The target is a DUF2190 family protein from Vibrio, possibly a single domain of it: MSSVYARRSGTKRGYPVKASTTIQASEPVFLLAGFAVPLAGADDSAKFCGVSTFVVESSGVDGEMTVEVEHQQFALKNGGDIAPADVGEMAYFSDIYTVTKDSTAHPAAGTIAQLEGDWVWIIPAVA

The starting minibinder: SIDDMIEYEQYHYDNVRDELEYRRRSGRSSEKIIRLTEESLRRLEEILEELRREKARLERAAQ

Predicted structure:
Amino acid sequence: MSSVYARRSGTKRGYPVKASTTIQASEPVFLLAGFAVPLAGADDSAKFCGVSTFVVESSGVDGEMTVEVEHQQFALKNGGDIAPADVGEMAYFSDIYTVTKDSTAHPAAGTIAQLEGDWVWIIPAVA
Amino acid sequence: SIDDMIEYEQYHYDNVRDELEYRRRSGRSSEKIIRLTEESLRRLEEILEELRREKARLERAAQ
């Protein structure tokens, strides 16, 4: 097969939201077993998929609502333990502003693309 | 660059602010949704303030 069925451009995606979940505007969003949750709803199996554009409130049923996220590289604060030798390795969210190398009880943020001052550029774990 | 970071975050702040204005004007959003959107703007303001402080620090260091 030499052709595609559709094309997409831009950085925006939609993900189904987990039941009984609220996601604020402009906060990190994670996929937990295929459903979007905020950091408070994520465990260390969840993976960062982008930053929400606008608020979404879901109730009742998994996937009832969709959250729009921006998927791009994001700058987050260095938790103090990420060094230049760590570029290319995985980082993890320790709070909504901050990433660390410590994977314990922290959902995956993504690949460390670059260090810039006190910030770490992250490629989201969900490709 | 720090200038690009500020520009990008200002753009997102403006988008969320415009969304809040629309929600207030339309009257179709709950008080909870309005409060959460306002909270998001406060977070974006704090981020922008931090970035602007860092820009000022970098400019002083370059003198």
């Amino acid at each position: 097969m030499s052709s595609v069925y559709a094309r997409r451009s831009g950085t925006k995606r939609g993900y189904p939201v987990k039941a009984s979940t609220t996601i604020q505007a402009s906060e990190p969003v994670f996929l937990l077993a295929g459903f979007a949750v905020p950091l408070a709803g994520a465990d260390d199996s969840a993976k960062f998929c982008g930053v929400s554009t606008f608020v979404v409130e879901s109730s009742g049923v998994d996937g009832e609502m969709t959250v729009e996220v921006e998927h791009q590289q994001f700058a987050l604060k260095n938790g103090g333990d990420i060094a230049p030798a760590d570029v290319g390795e995985m980082a993890y969210f320790s709070d909504i502003y901050t990433v660390t190398k410590d994977s314990t009880a922290h959902p995956a943020a993504g690949t460390i693309a670059q260090l810039e001052g006190d910030w770490v550029w992250i490629i989201p774990a969900v490709a | 660059s720090i200038d690009d970071m500020i520009e990008y975050e200002q753009y997102h702040y403006d988008n969320v602010r415009d969304e809040l204005e629309y929600r207030r004007r339309s009257g179709r959003s709950s008080e909870k949704i309005i409060r959460l959107t306002e909270e998001s703007l406060r977070r974006l303001e704090e981020i922008l303030e931090e970035l602007r402080r860092e820009k000022a620090r970098l400019e002083r260091a370059a003198q």

Every structure and every effect on binding described here comes from computation, not experiment.

Q: Binder R43, in helix 2, hydrogen-bonds to target Q24 and the backbone of A25 and S26. Does R43Q leave predicted affinity intact?

A: No, predicted affinity drops, and the model cannot place the binder reliably. Glutamine is shorter and uncharged, and probably cannot replace arginine's far-reaching hydrogen-bond donors.

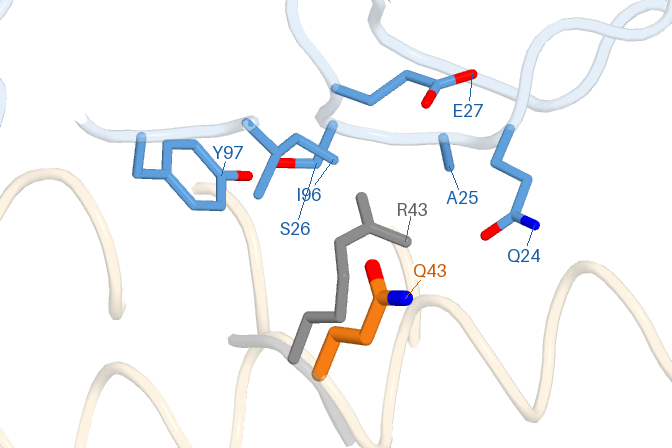
R43Q by target Q24, A25 and S26, with the old side chain gray, the new one orange and target residues blue. Each close-up shows one of several predicted models, with close polar atoms joined by dashes; only those that persist from model to model count as bonds in the text.

Q: Binder E54, in helix 2, rests on target W119, near the like-charged D118. Is E54K bad news for binding?

A: Yes, the prediction is weaker binding. Lysine forms a salt bridge with D118, but the W119 contact goes, as does binder R43's hydrogen bond to Q24. These losses may outweigh the new charge pair.

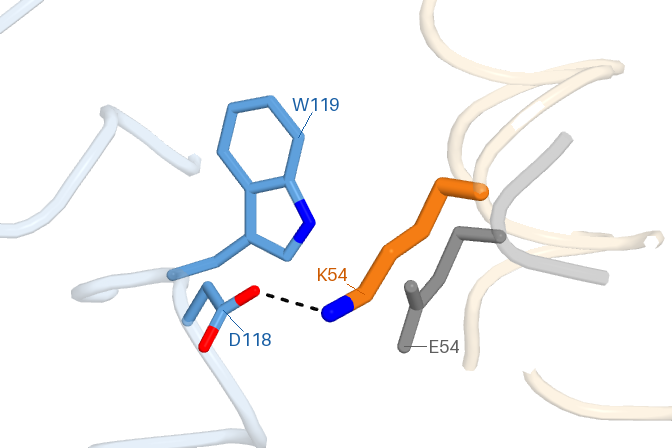
E54K by target D118 and W119.

Q: Binder H12, in helix 1, only grazes target E70 and Q72. How would you characterise the effect of H12R?

A: Favourable: predicted binding improves, and this becomes the current lead. Arginine hydrogen-bonds to target S26 and the backbone of T53, and lies against T53. Binder Y8 trades its hydrogen bond to Q72 for one to E70 and meets F74, while binder M5 gains A75 and I33 leaves E57. The longer side chain seems to reach polar partners that histidine misses.

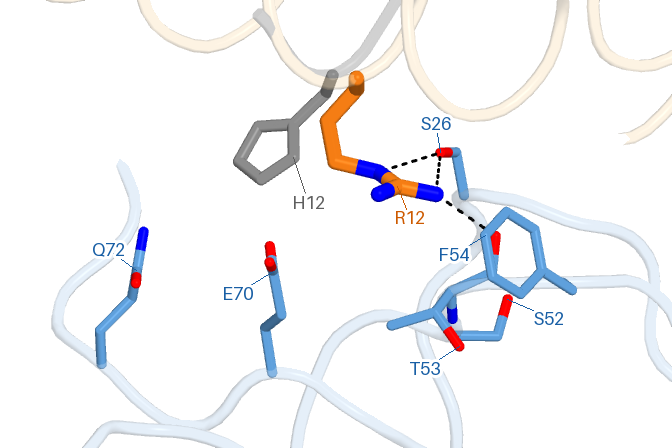
H12R by target S26, T53, E70 and Q72.

Q: Binder E19, in helix 1, lies against target F54. Does affinity survive E19M?

A: No, computed affinity falls. Methionine still touches F54, so the contacts do not explain the loss. An aromatic neighbour does not guarantee that a greasier residue helps.

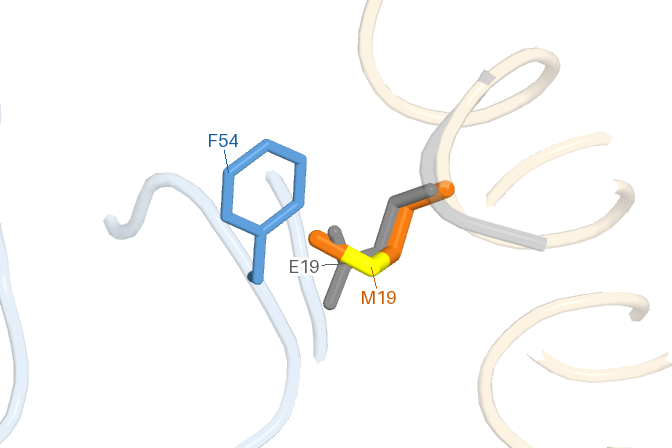
E19M by target F54.

Q: Binder K32, in helix 2, lies along target E57 and forms a salt bridge with it. May I ask whether K32H is bad news?

A: Neither good nor bad: predicted binding is about the same, and lysine stays. Histidine hydrogen-bonds to E57, which apparently substitutes for the salt bridge.

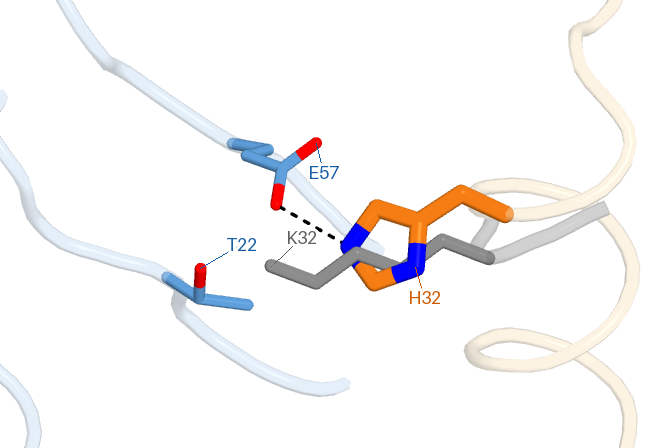
K32H by target T22 and E57.

Q: Binder E19 touches target F54, and binder I47, in helix 2, touches Y97. What is the effect of E19L+I47M?

A: Very unfavourable: predicted binding suffers badly, and no dependable arrangement of the complex emerges. This round alone cannot divide the blame between the mutations.

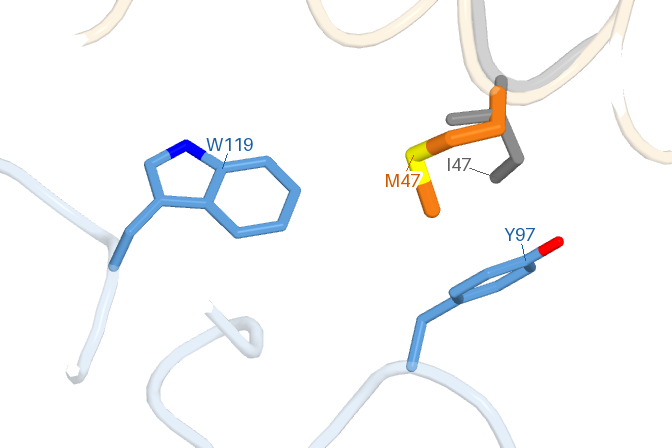
I47M, from E19L+I47M, by target Y97 and W119.

Q: Does K32I, replacing the binder lysine paired with target E57, preserve affinity?

A: No, modelled affinity drops. Isoleucine hardly reaches E57, while binder N15 loses target F54 and binder I33 loses V55. Since histidine is tolerated, the position probably needs a polar partner for E57, though not necessarily a charged one.

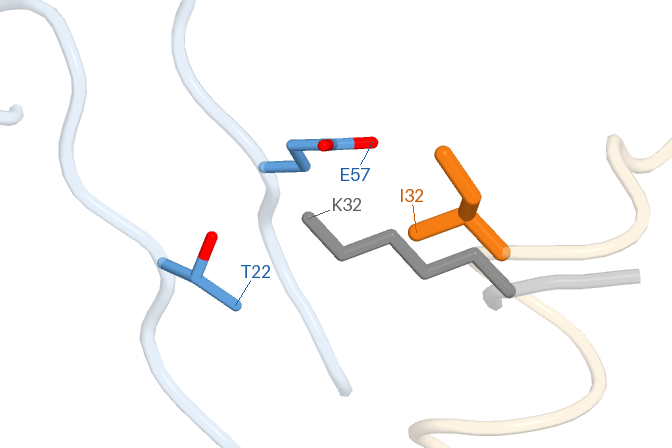
K32I by target T22 and E57.

Q: Is E19V, at the binder's contact with target F54, bad news for binding?

A: Yes, very bad news in the prediction, and the binder's placement becomes uncertain. Valine branches close to the backbone and suits helices poorly, which may add to whatever disfavours methionine here.

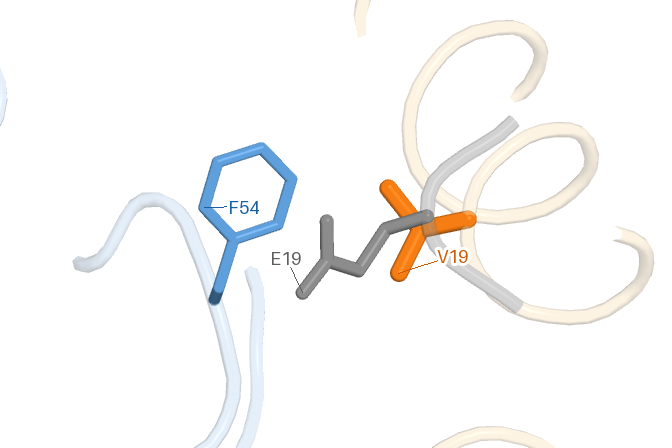
E19V by target F54.

Q: The backbone of binder S1, ahead of helix 1, hydrogen-bonds to target E116. Binder S40, in helix 2, sits against A25 and hydrogen-bonds to its backbone. How does S1N+S40L affect binding?

A: Very unfavourably: predicted binding falls sharply, with no trustworthy model of the complex. Leucine cannot make serine's side-chain hydrogen bond and may crowd A25, but neither mutation is tested alone.

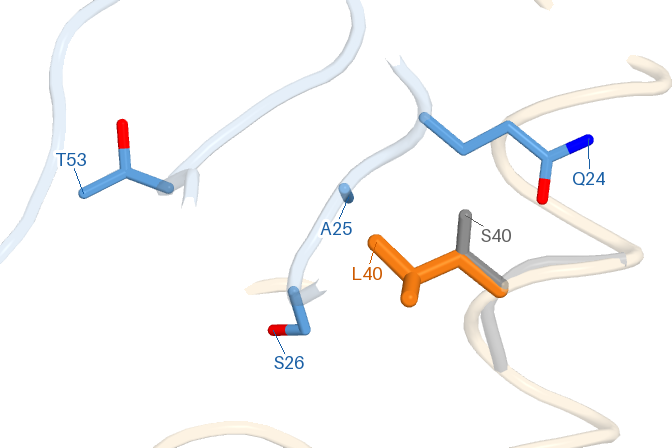
S40L by target Q24, A25 and S26, with the variant laid onto the earlier design's pose.

Q: Binder M5, in helix 1, nestles against target A75 and W119. Does M5E leave affinity intact?

A: No, predicted affinity plunges and the docking becomes unreliable. Glutamate would bring a charge into a hydrophobic patch near the acidic E116, probably at a high cost in shedding water.

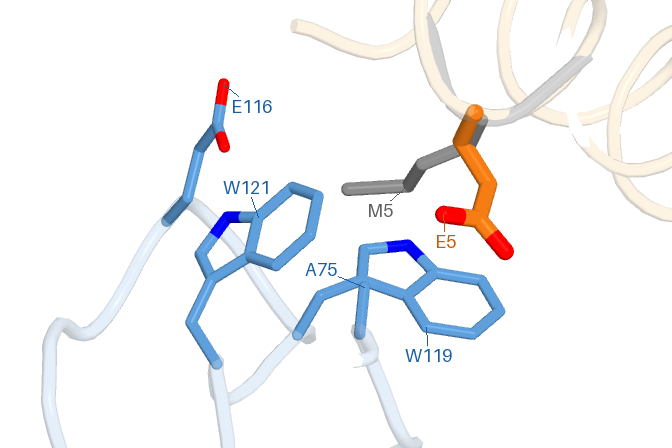
M5E by target A75, E116, W119 and W121, with the variant laid onto the earlier design's pose.

Q: Binder V16, in helix 1, touches target A25. Would V16F be bad news?

A: Yes, binding is expected to be far weaker, and the model settles on no convincing complex. A phenyl ring is probably too large for the space valine fills.

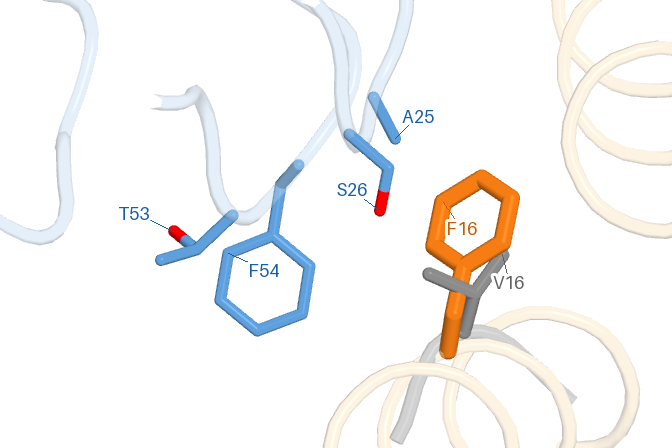
V16F by target A25, S26, T53 and F54.

Q: In helix 2, binder I33 contacts target V55 and binder I47 contacts Y97. How would you characterise I33N+I47M?

A: Neutral: predicted binding is essentially unaltered, and neither mutation is kept. Asparagine only brushes V55 and E57, methionine keeps Y97, and binder R43 gains I96. Unless opposing effects cancel, both positions have some latitude, which casts suspicion on E19L in the earlier pair.

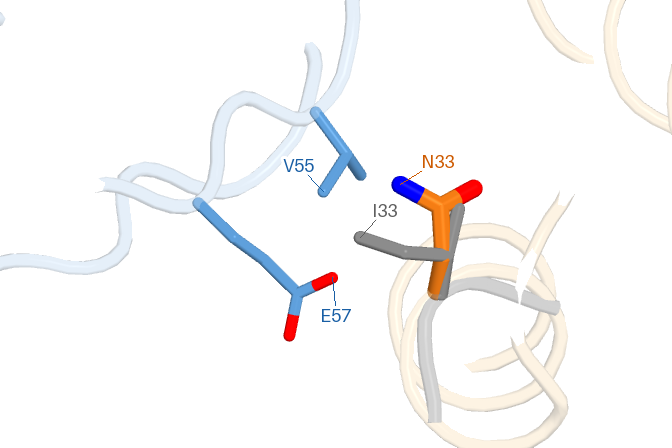
I33N, from I33N+I47M, by target V55 and E57.

Q: With binder E19 on target F54 and binder I47 on Y97, does E19N+I47V leave affinity intact?

A: Predicted affinity actually increases, and both mutations join H12R in the current lead. The smaller side chains keep the same partners, so the contacts reveal no cause, and neither mutation can be credited alone.

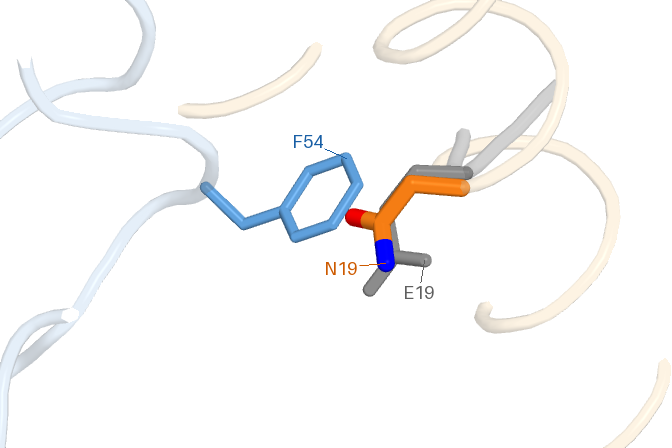
E19N, from E19N+I47V, by target F54.

Q: Binder S40 touches target A25 and hydrogen-bonds to its backbone. Is S40Q bad news for binding?

A: Yes, predicted binding is much weaker. Glutamine lies against Q24 and A25 and hydrogen-bonds to the backbone of A25 and S26, while binder L36 gains a backbone hydrogen bond to Q24. However, binder R43 loses its hold on A25 and S26, and binder N15 leaves F54. The larger residue seems to displace its neighbours, as leucine might.

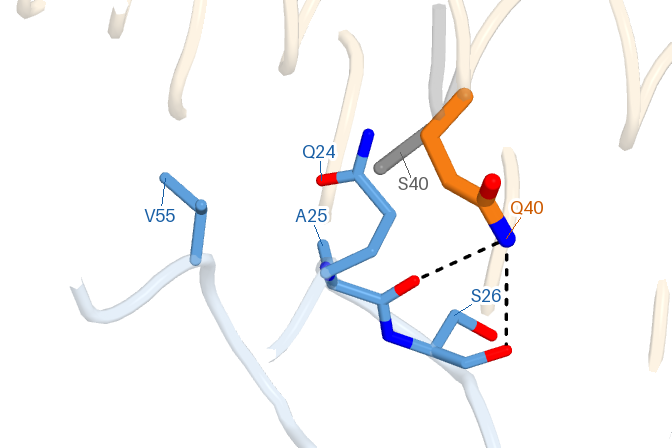
S40Q by target Q24, A25 and S26.

Q: Binder N19 now lies against target F54. What is the effect of N19T?

A: Strongly unfavourable: computed binding suffers, and the binder has no well-defined position. Threonine is polar but branched like valine, suggesting that small size and polarity are not enough.

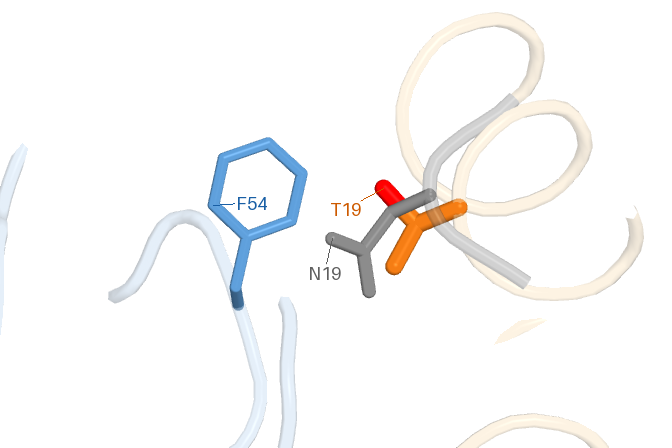
N19T by target F54.

Q: Does N19Q, lengthening the binder's amide side chain beside target F54, maintain affinity?

A: No, predicted affinity drops steeply. Glutamine still touches F54, but binder N15 no longer does. The extra carbon may disturb a close fit, though the contacts say little about why the loss is so large.

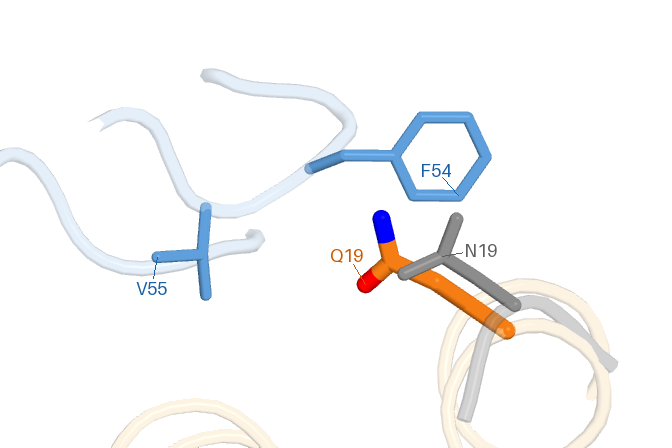
N19Q by target F54 and V55.

Q: In the current lead, binder R43 hydrogen-bonds to the backbone of target A25 and S26 and also to Y97, against which it lies. May I ask whether R43K is bad news?

A: Yes, modelled binding weakens. Lysine scarcely meets Q24 and Y97, although binder Y8 gains contact with Q72. Taken with R43Q, this suggests that arginine's broad, flat guanidinium group matters beyond its charge.

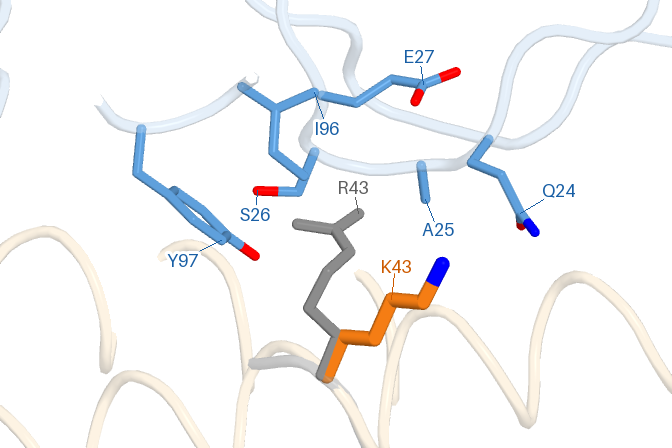
R43K by target Q24, A25, S26 and Y97.

Q: Binder E54 remains near the negative charge of target D118. How would you characterise E54Q?

A: Neutral: predicted binding hardly changes, and glutamate stays. Glutamine removes the like-charge pairing and just skims W119. As neither neutralising nor reversing the charge helps, the repulsion probably costs little.

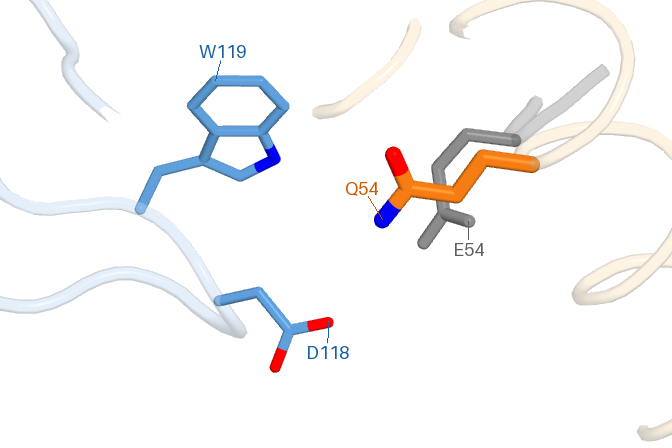
E54Q by target D118 and W119.

Q: Binder E9, in helix 1, has no lasting contact with the target. Does E9Y leave affinity intact?

A: Predicted affinity in fact rises greatly, and the mutation is kept. Tyrosine fits against target A75 and Y97 and hydrogen-bonds to the backbone of A75. Binder D4 gains target W121, binder M5 gains E116, and binder E7 forms a salt bridge with target R8. Binder N15 leaves F54, and binder R43 gives up the backbone of A25 and S26. The ring probably fills unused space and anchors helix 1, outweighing those losses.

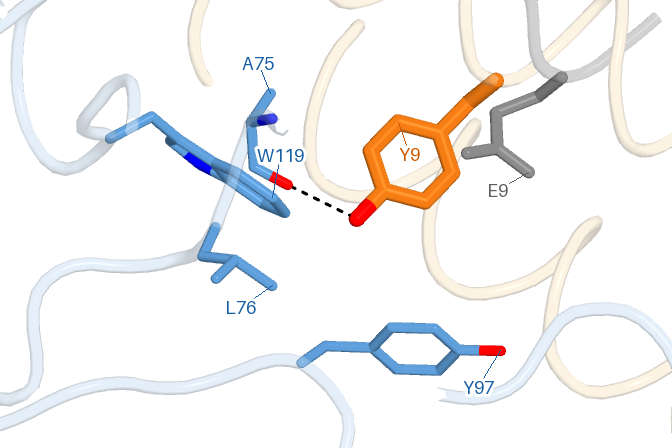
E9Y by target A75, L76, Y97 and W119.

The best design overall carries E9Y+H12R+E19N+I47V and is predicted, with a confidently modelled interface, to bind far better than the start: SIDDMIEYYQYRYDNVRDNLEYRRRSGRSSEKIIRLTEESLRRLEEVLEELRREKARLERAAQ

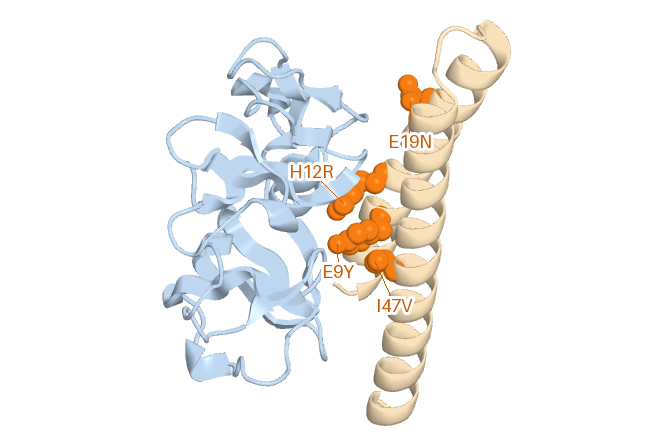
The final complex, with the target pale blue, the binder pale orange and side chains that differ from the start as orange spheres.

On binder helix 1, the predictions favour hydrophobic M5 against target A75, W119 and W121, and Y9 offering a ring and a hydrogen bond between A75 and Y97. Binder Y8 covers target Q72 and F74, and the long, polar R12 reaches S26. Position 16 suits a compact residue beside target A25. Position 19, by target F54, is selective: asparagine, introduced with V47, fares best.

On helix 2, they favour a polar partner for target E57 at position 32 and a small serine at 40 against A25. Arginine is preferred at 43, where it ends up on target I96 and Y97, forming a salt bridge with E27. Binder V47 and L51 provide hydrophobic cover for target W119, while positions 33 and 54 appear more forgiving.

The predictions argue against an acid at binder position 5, bulk at 16 or 40, a purely hydrophobic residue at 32, and lysine or glutamine at 43. At 19, they disfavour methionine, valine, threonine, glutamine and probably leucine. Lysine at 54 is also disfavoured despite its salt bridge, so a new contact should be weighed against those it displaces.